How does a binder grip a patch where nonpolar side chains lie among charges and exposed backbone? Covering the nonpolar groups is generally favorable, but every polar group that loses its water needs a new partner. This site on a thioredoxin domain-containing protein from unclassified Betaproteobacteria poses that problem for a nanobody. None of these binders has been made or tested, and all structures and binding effects are computed.

Target: MASASPLVTEGLVAFVKRACPTCTLIEKQMQAVARRVPQFRVVSQDDPRFPAAIDGVVDDRELDHSWRNAIEFTPTLIRFEAGREVERVVGWDRDAWRRLTGIAELGEGLRPLQPG

Starting nanobody: QVQLVESGGGSAQPGGSLRLSCAVSGSLSNIVYVGWFRQAPGKQRELVARIRAGDDETNYADSVKGRFTISRDNGWNTVYLQSNSLKPEDSAVYYCNVEKLVGSATLIRMYWGQGTQVTVSS

Predicted complex (target, then binder):
């Protein structure tokens, strides 16, 4: 019986791990997204204090949220609309993150792609 | 690229023991964590035990400390969970989990086995 609600009904969810080099590479970018995108949640698989300076990071050390969303890689960014996933991006893809977040300057100065 | 096959589950009486095994095959380079998780019907998946690959540091859920022991062989080909002093609340499907670096060591990928059932009679 699935009564599990999505973490957001509209917006973005990032699944991350402090142990993941790409996740640490983009920590400041996630902080920028959190400041500017109201429905952005971060789910941390190994350290609920990572990323720093983001309120409401979901503690997923039990990997239950990750399992329910079929997460195979970190980082993974998912867009939800009407409670349903409509798109996901694995790894750092600057153009995709800019498109999904609506932040045209996101990741300026970072390499444009660090795929999984 | 990594396959995980659990075995050793089954039925036990309270106070009994089971030894779970996870056969790990495929690419074994750059392992970061191996572990055991469990999930009872209608419940959240929960960590039971894990090993950090760099220093073999172990971590256990409070509910199993002193009763369960995680271990591995030298080559990471097999991960074990020795489950002693079993209680009915230990009944669950037990899953092996491996996390490793991929993508030229820049991403973490996780792998799950299909699980093995442990049933402890009440």
């Amino acid at each position: 019986m699935a009564s599990a609600s999505p973490l957001v009904t509209e917006g973005l969810v990032a699944f991350v791990k402090r142990a993941c080099p790409t996740c640490t590479l983009i920590e400041k970018q996630m902080q920028a997204v959190a400041r500017r995108v109201p429905q952005f949640r971060v789910v941390s698989q190994d350290d609920p204090r990572f990323p720093a300076a983001i309120d409401g990071v979901v503690d997923d050390r039990e990997l239950d949220h990750s399992w329910r969303n079929a997460i195979e890689f970190t980082p993974t960014l998912i867009r939800f609309e009407a409670g349903r996933e409509v798109e996901r991006v694995v790894g750092w893809d600057r153009d995709a993150w800019r498109r999904l977040t609506g932040i045209a300057e996101l990741g300026e100065g970072l390499r444009p792609l660090q795929p999984g | 690229q990594v396959q995980l096959v659990e075995s050793g589950g089954g039925s036990a009486q309270p106070g009994g023991s089971l030894r779970l095994s996870c056969a790990v095959s495929g690419s074994l380079s750059n392992i970061v964590y191996v572990g055991w998780f469990r999930q009872a019907p209608g419940k959240q998946r929960e960590l039971v035990a894990r090993i950090r690959a760099g220093d073999d540091e172990t971590n256990y859920a409070d509910s199993v400390k002193g009763r369960f022991t995680i271990s591995r062989d030298n080559g990471w080909n097999t991960v074990y969970l020795q489950s002693n002093s079993l209680k009915p609340e230990d009944s669950a499907v037990y899953y092996c989990n491996v996390e490793k670096l991929v993508g030229s060591a820049t991403l973490i990928r996780m792998y799950w086995g299909q699980g093995t059932q442990v049933t402890v009679s009440s």

Numbering is sequential along each chain and follows no antibody scheme. At the start, the binder's third binding loop, CDR3, lies across target residues K17 to T22 and forms backbone hydrogen bonds with the target's T22, E72 and T74. The binder's framework meets the target's E62, L63, D64 and W67. Each mutant is built on, and compared with, the parent sequence, meaning the best design so far.

## Mutant 1: L107T, I108Q

Both changes make CDR3 more polar. Binder L107 rests on target T22, P115 and G116, while I108 covers target K17, A19 and C20 and pairs its backbone with that of T74. For this mutant, we'd expect binding to be far weaker than the parent's. No reliable pose emerges, plausibly because this stretch needs nonpolar packing.

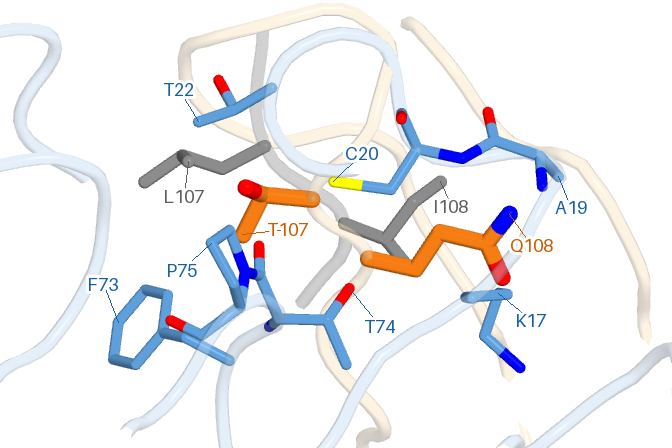
L107T and I108Q laid onto the parent's pose near target K17, C20 and T22, with old side chains gray, new ones orange and target residues blue. Throughout, dashed lines are the polar contacts of just the one model drawn; the text follows the consensus of the predictions, so the two can differ.

## Mutant 2: L107F, R109F

Phenylalanine replaces both L107, next to target T22 and P115, and binder R109, which forms a salt bridge with target E72 and leans on F73. Predicted recognition of the target is much poorer. The binder cannot be placed with confidence. Added bulk, the lost charge or both could be responsible.

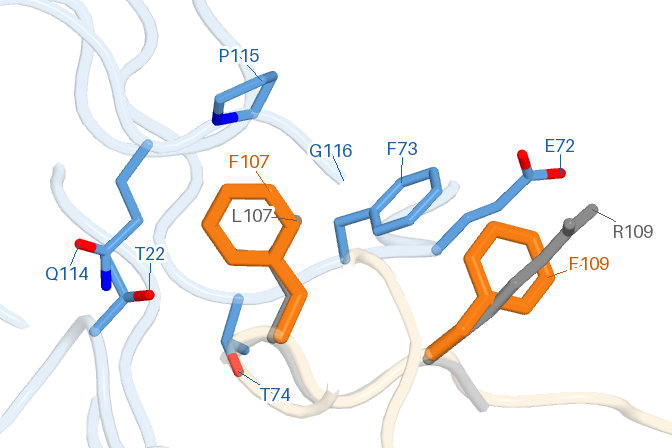
L107F and R109F beside target T22, E72, F73 and P115.

## Mutant 3: N30G

Binder N30, in CDR1, has no lasting contact with the target. The predicted effect of N30G on binding is favorable, and the change enters the parent sequence. Glycine makes no steady contact either, but binder Y33 now rests on target D46. Glycine's backbone freedom may let the loop settle differently.

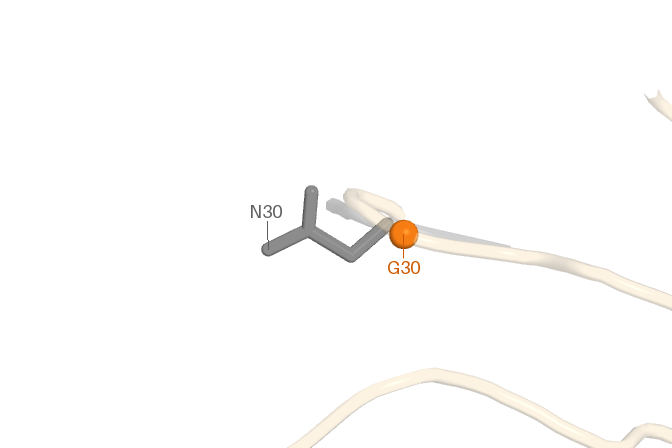
N30G, with no target residue near enough to draw.

## Mutant 4: E99Q

Binder E99, in CDR3, forms a salt bridge with target K17, and glutamine keeps its shape without its charge. The E99Q mutant is modelled as a much weaker binder than the parent. It finds no convincing pose, which suggests that the charge pair helps anchor the loop.

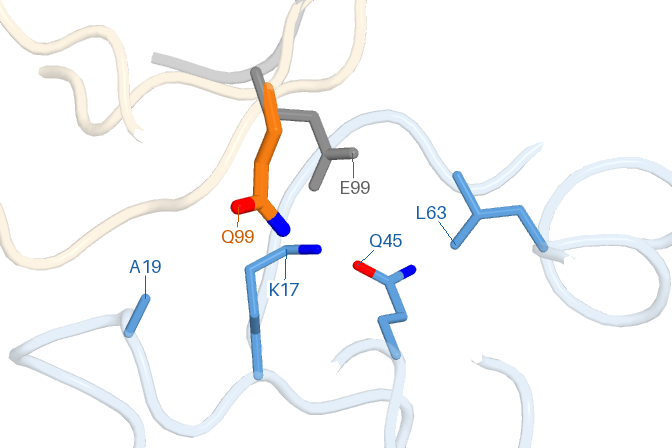
E99Q laid onto the parent's pose, near target K17, A19, Q45 and L63.

## Mutant 5: E99A

Here the same partner of target K17 is cut back to a methyl group. The computed binding call for E99A is a large loss. The binder adopts another pose, with its A99 against target W67. As with glutamine, the missing negative charge is the likely cause.

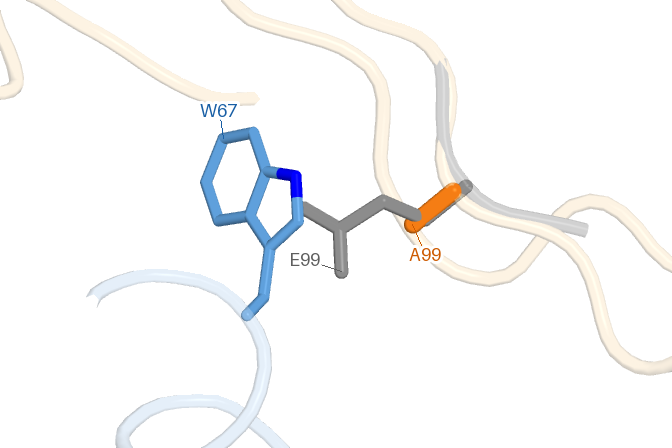
E99A near target W67, with the parent laid onto the new pose.

## Mutant 6: N97L, L101A

In CDR3, N97 grazes target L63 and L101 sits against target P21. We'd expect this mutant to bind far more weakly than the parent. Binder L97 still only grazes its neighbor, and A101 loses steady contact. CDR1 gains contacts with target K17, A19 and D46, but binder R45 releases target D64 and binder L107 leaves target T22. Uncovering the proline may contribute, though neither change is isolated.

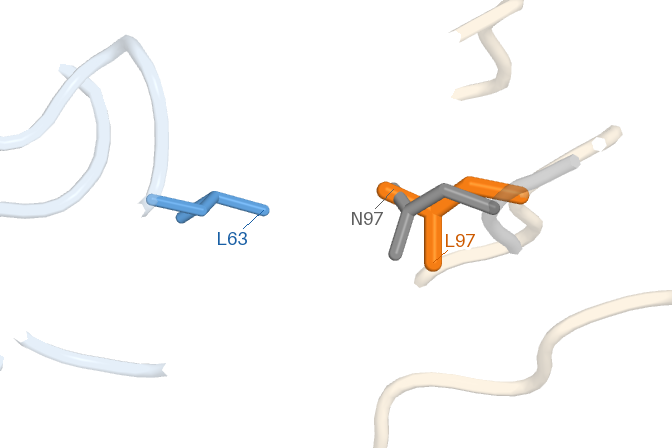
N97L beside target L63.

## Mutant 7: I108T

Threonine keeps the branching of binder I108 but puts a hydroxyl where it meets target K17, A19 and C20. In this mutant, modelled recognition is much poorer. No dependable pose results. Burying a hydroxyl without a hydrogen-bond partner is costly, which may be the trouble here.

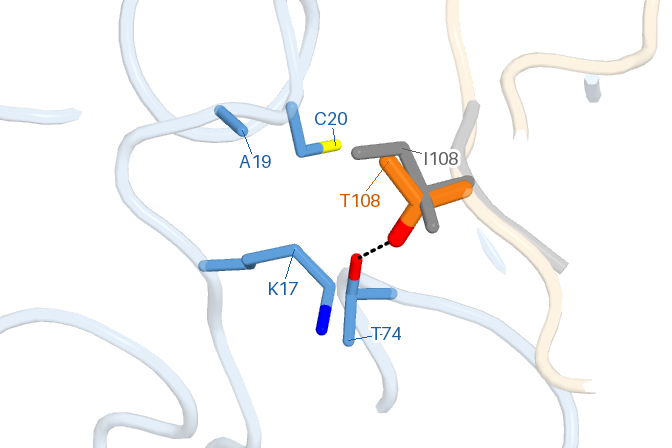
I108T beside target K17, A19, C20 and T74.

## Mutant 8: R50N, I108V

Binder R50, in CDR2, brushes target Q45 and R61, while I108 covers target K17, A19 and C20. The computed effect on binding is favorable, and both changes are carried forward. Binder N50 has no steady contact. V108 gives up target A19 but keeps K17, C20 and the backbone bond to T74, so a smaller nonpolar side chain seems sufficient. Binder E46 also comes near target E62, a like charge. These contacts do not explain the gain, and neither change can be credited alone.

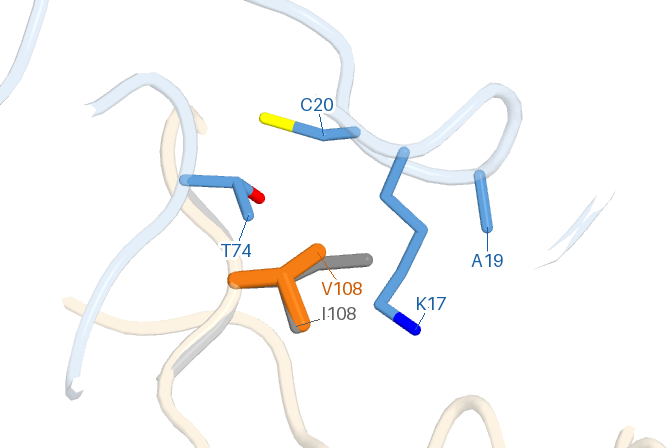
I108V beside target K17, A19, C20 and T74.

## Mutant 9: S104H, L107I

In CDR3, S104 has no regular partner, and L107 lies on target T22, P115 and G116. This mutant is predicted to be a far weaker binder than the parent. H104 stays free, while I107 trades target P115 for F73 and T74. Binder R45 stops packing against target D64, and binder E46 moves away from target E62. A shift of the framework may outweigh the new loop contacts.

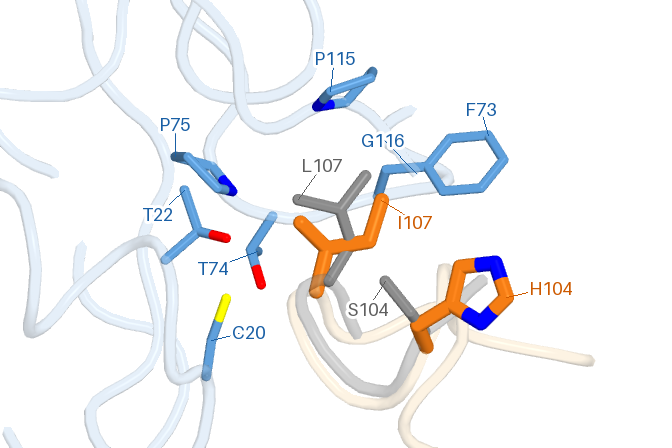
L107I and S104H, with target T22, F73, T74 and P115.

## Mutant 10: S29F, L107I

The same change to L107, by target T22, P115 and G116, now accompanies one at S29, a CDR1 residue without steady contact. The predicted binding call is a large loss. Binder F29 finds no partner, I107 adds target C20, F73 and T74, and binder V32 reaches target A19. However, binder Q39 loses target W67 and binder R45 loses target D64, again suggesting a cost at the framework.

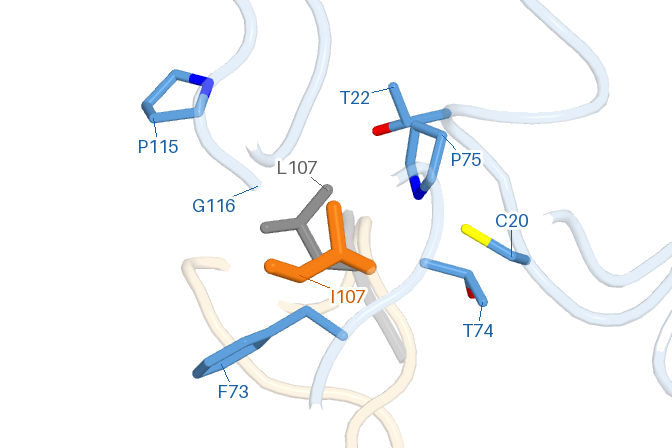
L107I among target C20, T22, F73, T74 and P115.

## Mutant 11: V108F, R109N

In the current parent, V108 sits on target K17 and C20, and R109 leans on target F73. For this mutant, we'd expect much weaker binding. Its placement on the target is uncertain. A ring may be too large for position 108, and asparagine lacks arginine's reach and charge.

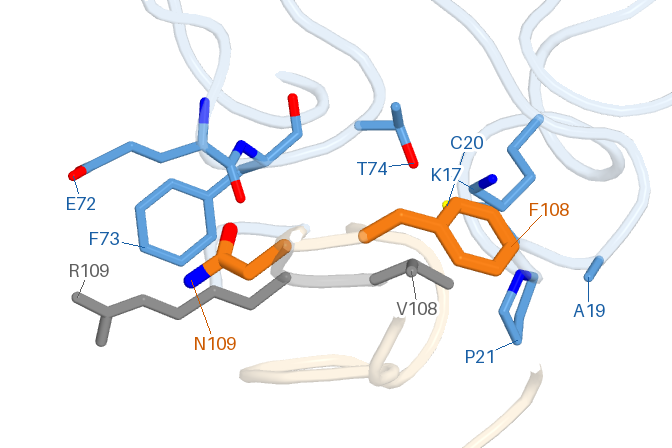
V108F and R109N laid onto the parent's pose, near target K17, C20, E72 and F73.

## Mutant 12: L107T, V108Y

Binder L107 touches target T22, P115 and G116, and V108 touches target K17 and C20 while bonding to the T74 backbone. Predicted recognition is far poorer. The binder relocates: T107 meets target E87 and V89, and Y108 lies on target R88 and V90, with a backbone bond to R88. The original site probably cannot accommodate this mix of polarity and bulk.

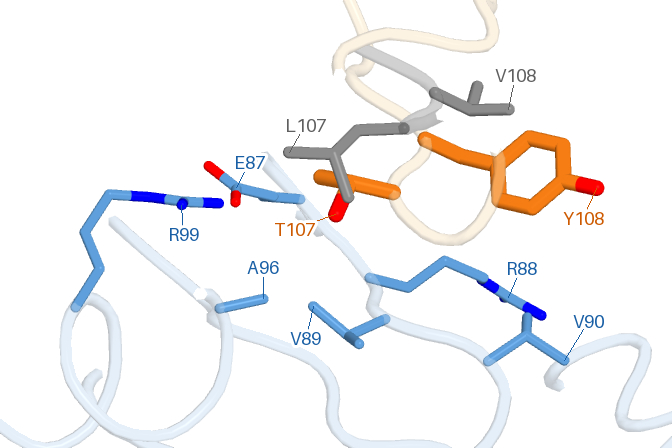
L107T and V108Y near target E87, R88, V89 and V90, with the parent laid onto the new pose.

## Mutant 13: L101Q, R109N

Amides replace binder L101, on target P21, and binder R109, on target F73. The modelled effect on binding is strongly detrimental. No trustworthy pose is found. Both old side chains lay hydrocarbon against a target ring, a job that amides presumably do less well.

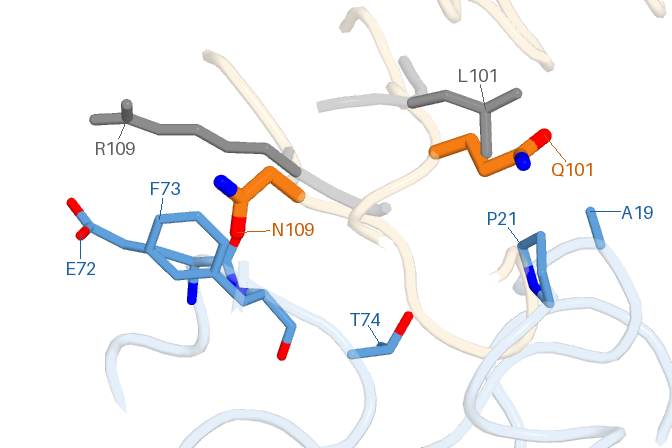
R109N and L101Q laid onto the parent's pose, near target P21, E72 and F73.

## Mutant 14: Y33E

Binder Y33, in CDR1, rests against target D46. The Y33E mutant is expected to be a much weaker binder than the parent. E33 holds no steady contact, binder R45 loses its packing on target D64, and binder E46 withdraws from target E62. Losing the ring and placing an acid near aspartate could both contribute.

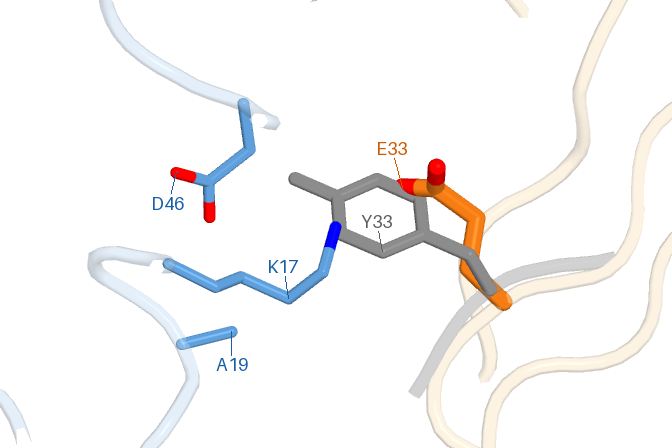
Y33E with target K17, A19 and D46.

## Mutant 15: G103Y, L107I

In CDR3, G103 just skims target G116, and L107 lies on target T22, P115 and G116. The computed binding call is a gain, and both changes join the parent sequence. Y103 covers target F73 and P115, I107 contacts target C20, T22, F73, T74 and P115, and binder V32 reaches target A19.

The tyrosine plausibly completes a nonpolar cluster, and the framework contacts survive. Since L107I fares badly with other partners, Y103 may be the difference, but it is never tried alone.

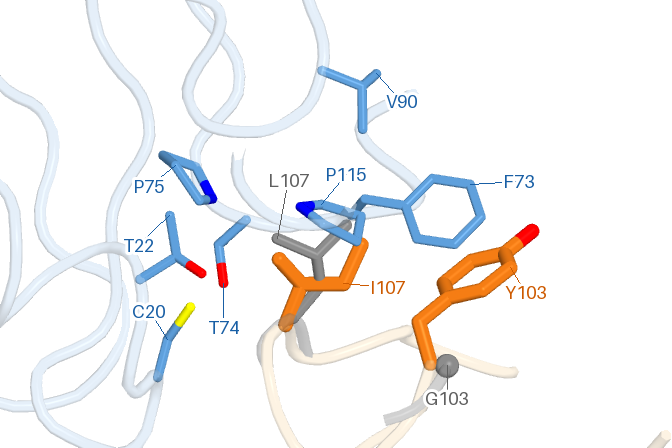
L107I and G103Y among target C20, T22, F73, T74 and P115.

## Mutant 16: E99W, I107T

Binder E99 pairs with target K17, and I107 nestles among target C20, T22, F73, T74 and P115. We'd expect binding to be far weaker than the parent's. The pose changes, leaving W99 on target R88 and T107 on target E87 and V89. Loss of the salt bridge and of nonpolar packing probably dislodges the loop.

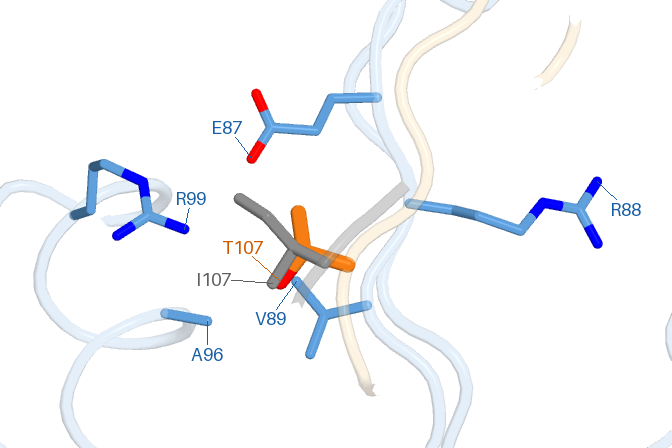
I107T near target E87, R88 and V89, with the parent laid onto the new pose.

## Mutant 17: L101F

An aromatic ring replaces the binder leucine that covers target P21. In the L101F mutant, computed recognition is much poorer. No well-defined pose appears. Both residues are nonpolar, so size or shape seems to matter here.

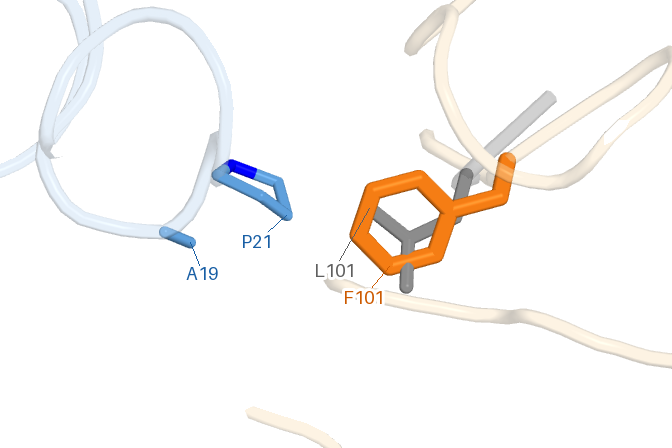
L101F beside target A19 and P21.

## Mutant 18: V32Y

Binder V32, in CDR1, touches target A19. The predicted effect of V32Y on binding is strongly detrimental. Y32 keeps that contact and binder I107 gains target G116, but binder Y33, L47 and L101 lose their packing on target D46, E62 and P21, respectively. The larger side chain may prop the surfaces apart.

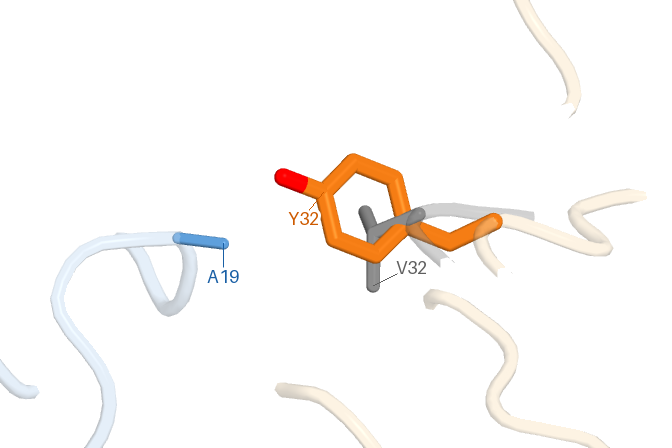
V32Y beside target A19.

## The resulting design

Mutant 15 is the best overall. It carries N30G, R50N, G103Y, L107I and I108V, has a confidently modelled interface, and is predicted to bind far better than the starting nanobody.

Final sequence: QVQLVESGGGSAQPGGSLRLSCAVSGSLSGIVYVGWFRQAPGKQRELVANIRAGDDETNYADSVKGRFTISRDNGWNTVYLQSNSLKPEDSAVYYCNVEKLVYSATIVRMYWGQGTQVTVSS

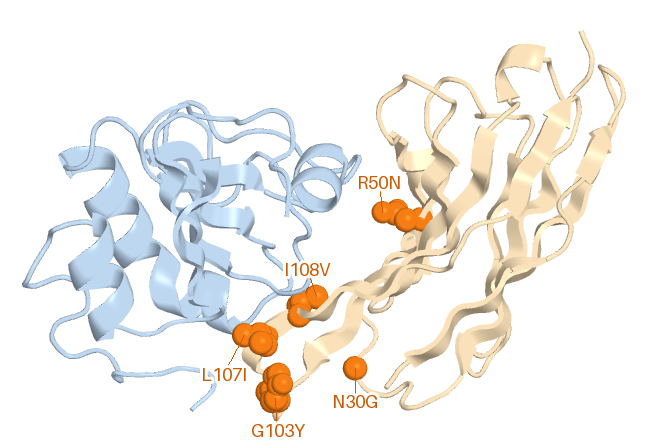
The whole final complex, with the target pale blue, the binder pale orange and side chains that differ from the start as orange spheres.

## What this target wants

The predictions favor a CDR3 that hydrogen bonds to the backbone of target T22, E72 and T74, with closely fitted side chains around it. Single changes give the clearest evidence: glutamate at binder position 99 for target K17, leucine over phenylalanine at 101 for target P21, and a nonpolar residue at 108 for target K17 and C20, where the final design has valine. Paired changes support Y103 together with I107 around target F73 and P115, and keeping R109 for target E72 and F73.

In CDR1, the predictions favor glycine at 30, compact valine at 32 against target A19, and tyrosine at 33 against target D46. The binder's F37, Q44, R45, L47 and W112 supply the framework contacts with target E62, L63, D64 and W67.

The models argue against removing the binder's charge at 99, adding an acid at 33, or putting rings at 32 or 101. They also disfavor polar residues at 108 and, on evidence from paired changes only, rings there or threonine at 107. Extra loop contacts are no guarantee of better predicted binding, especially when the framework loosens its hold on target D64.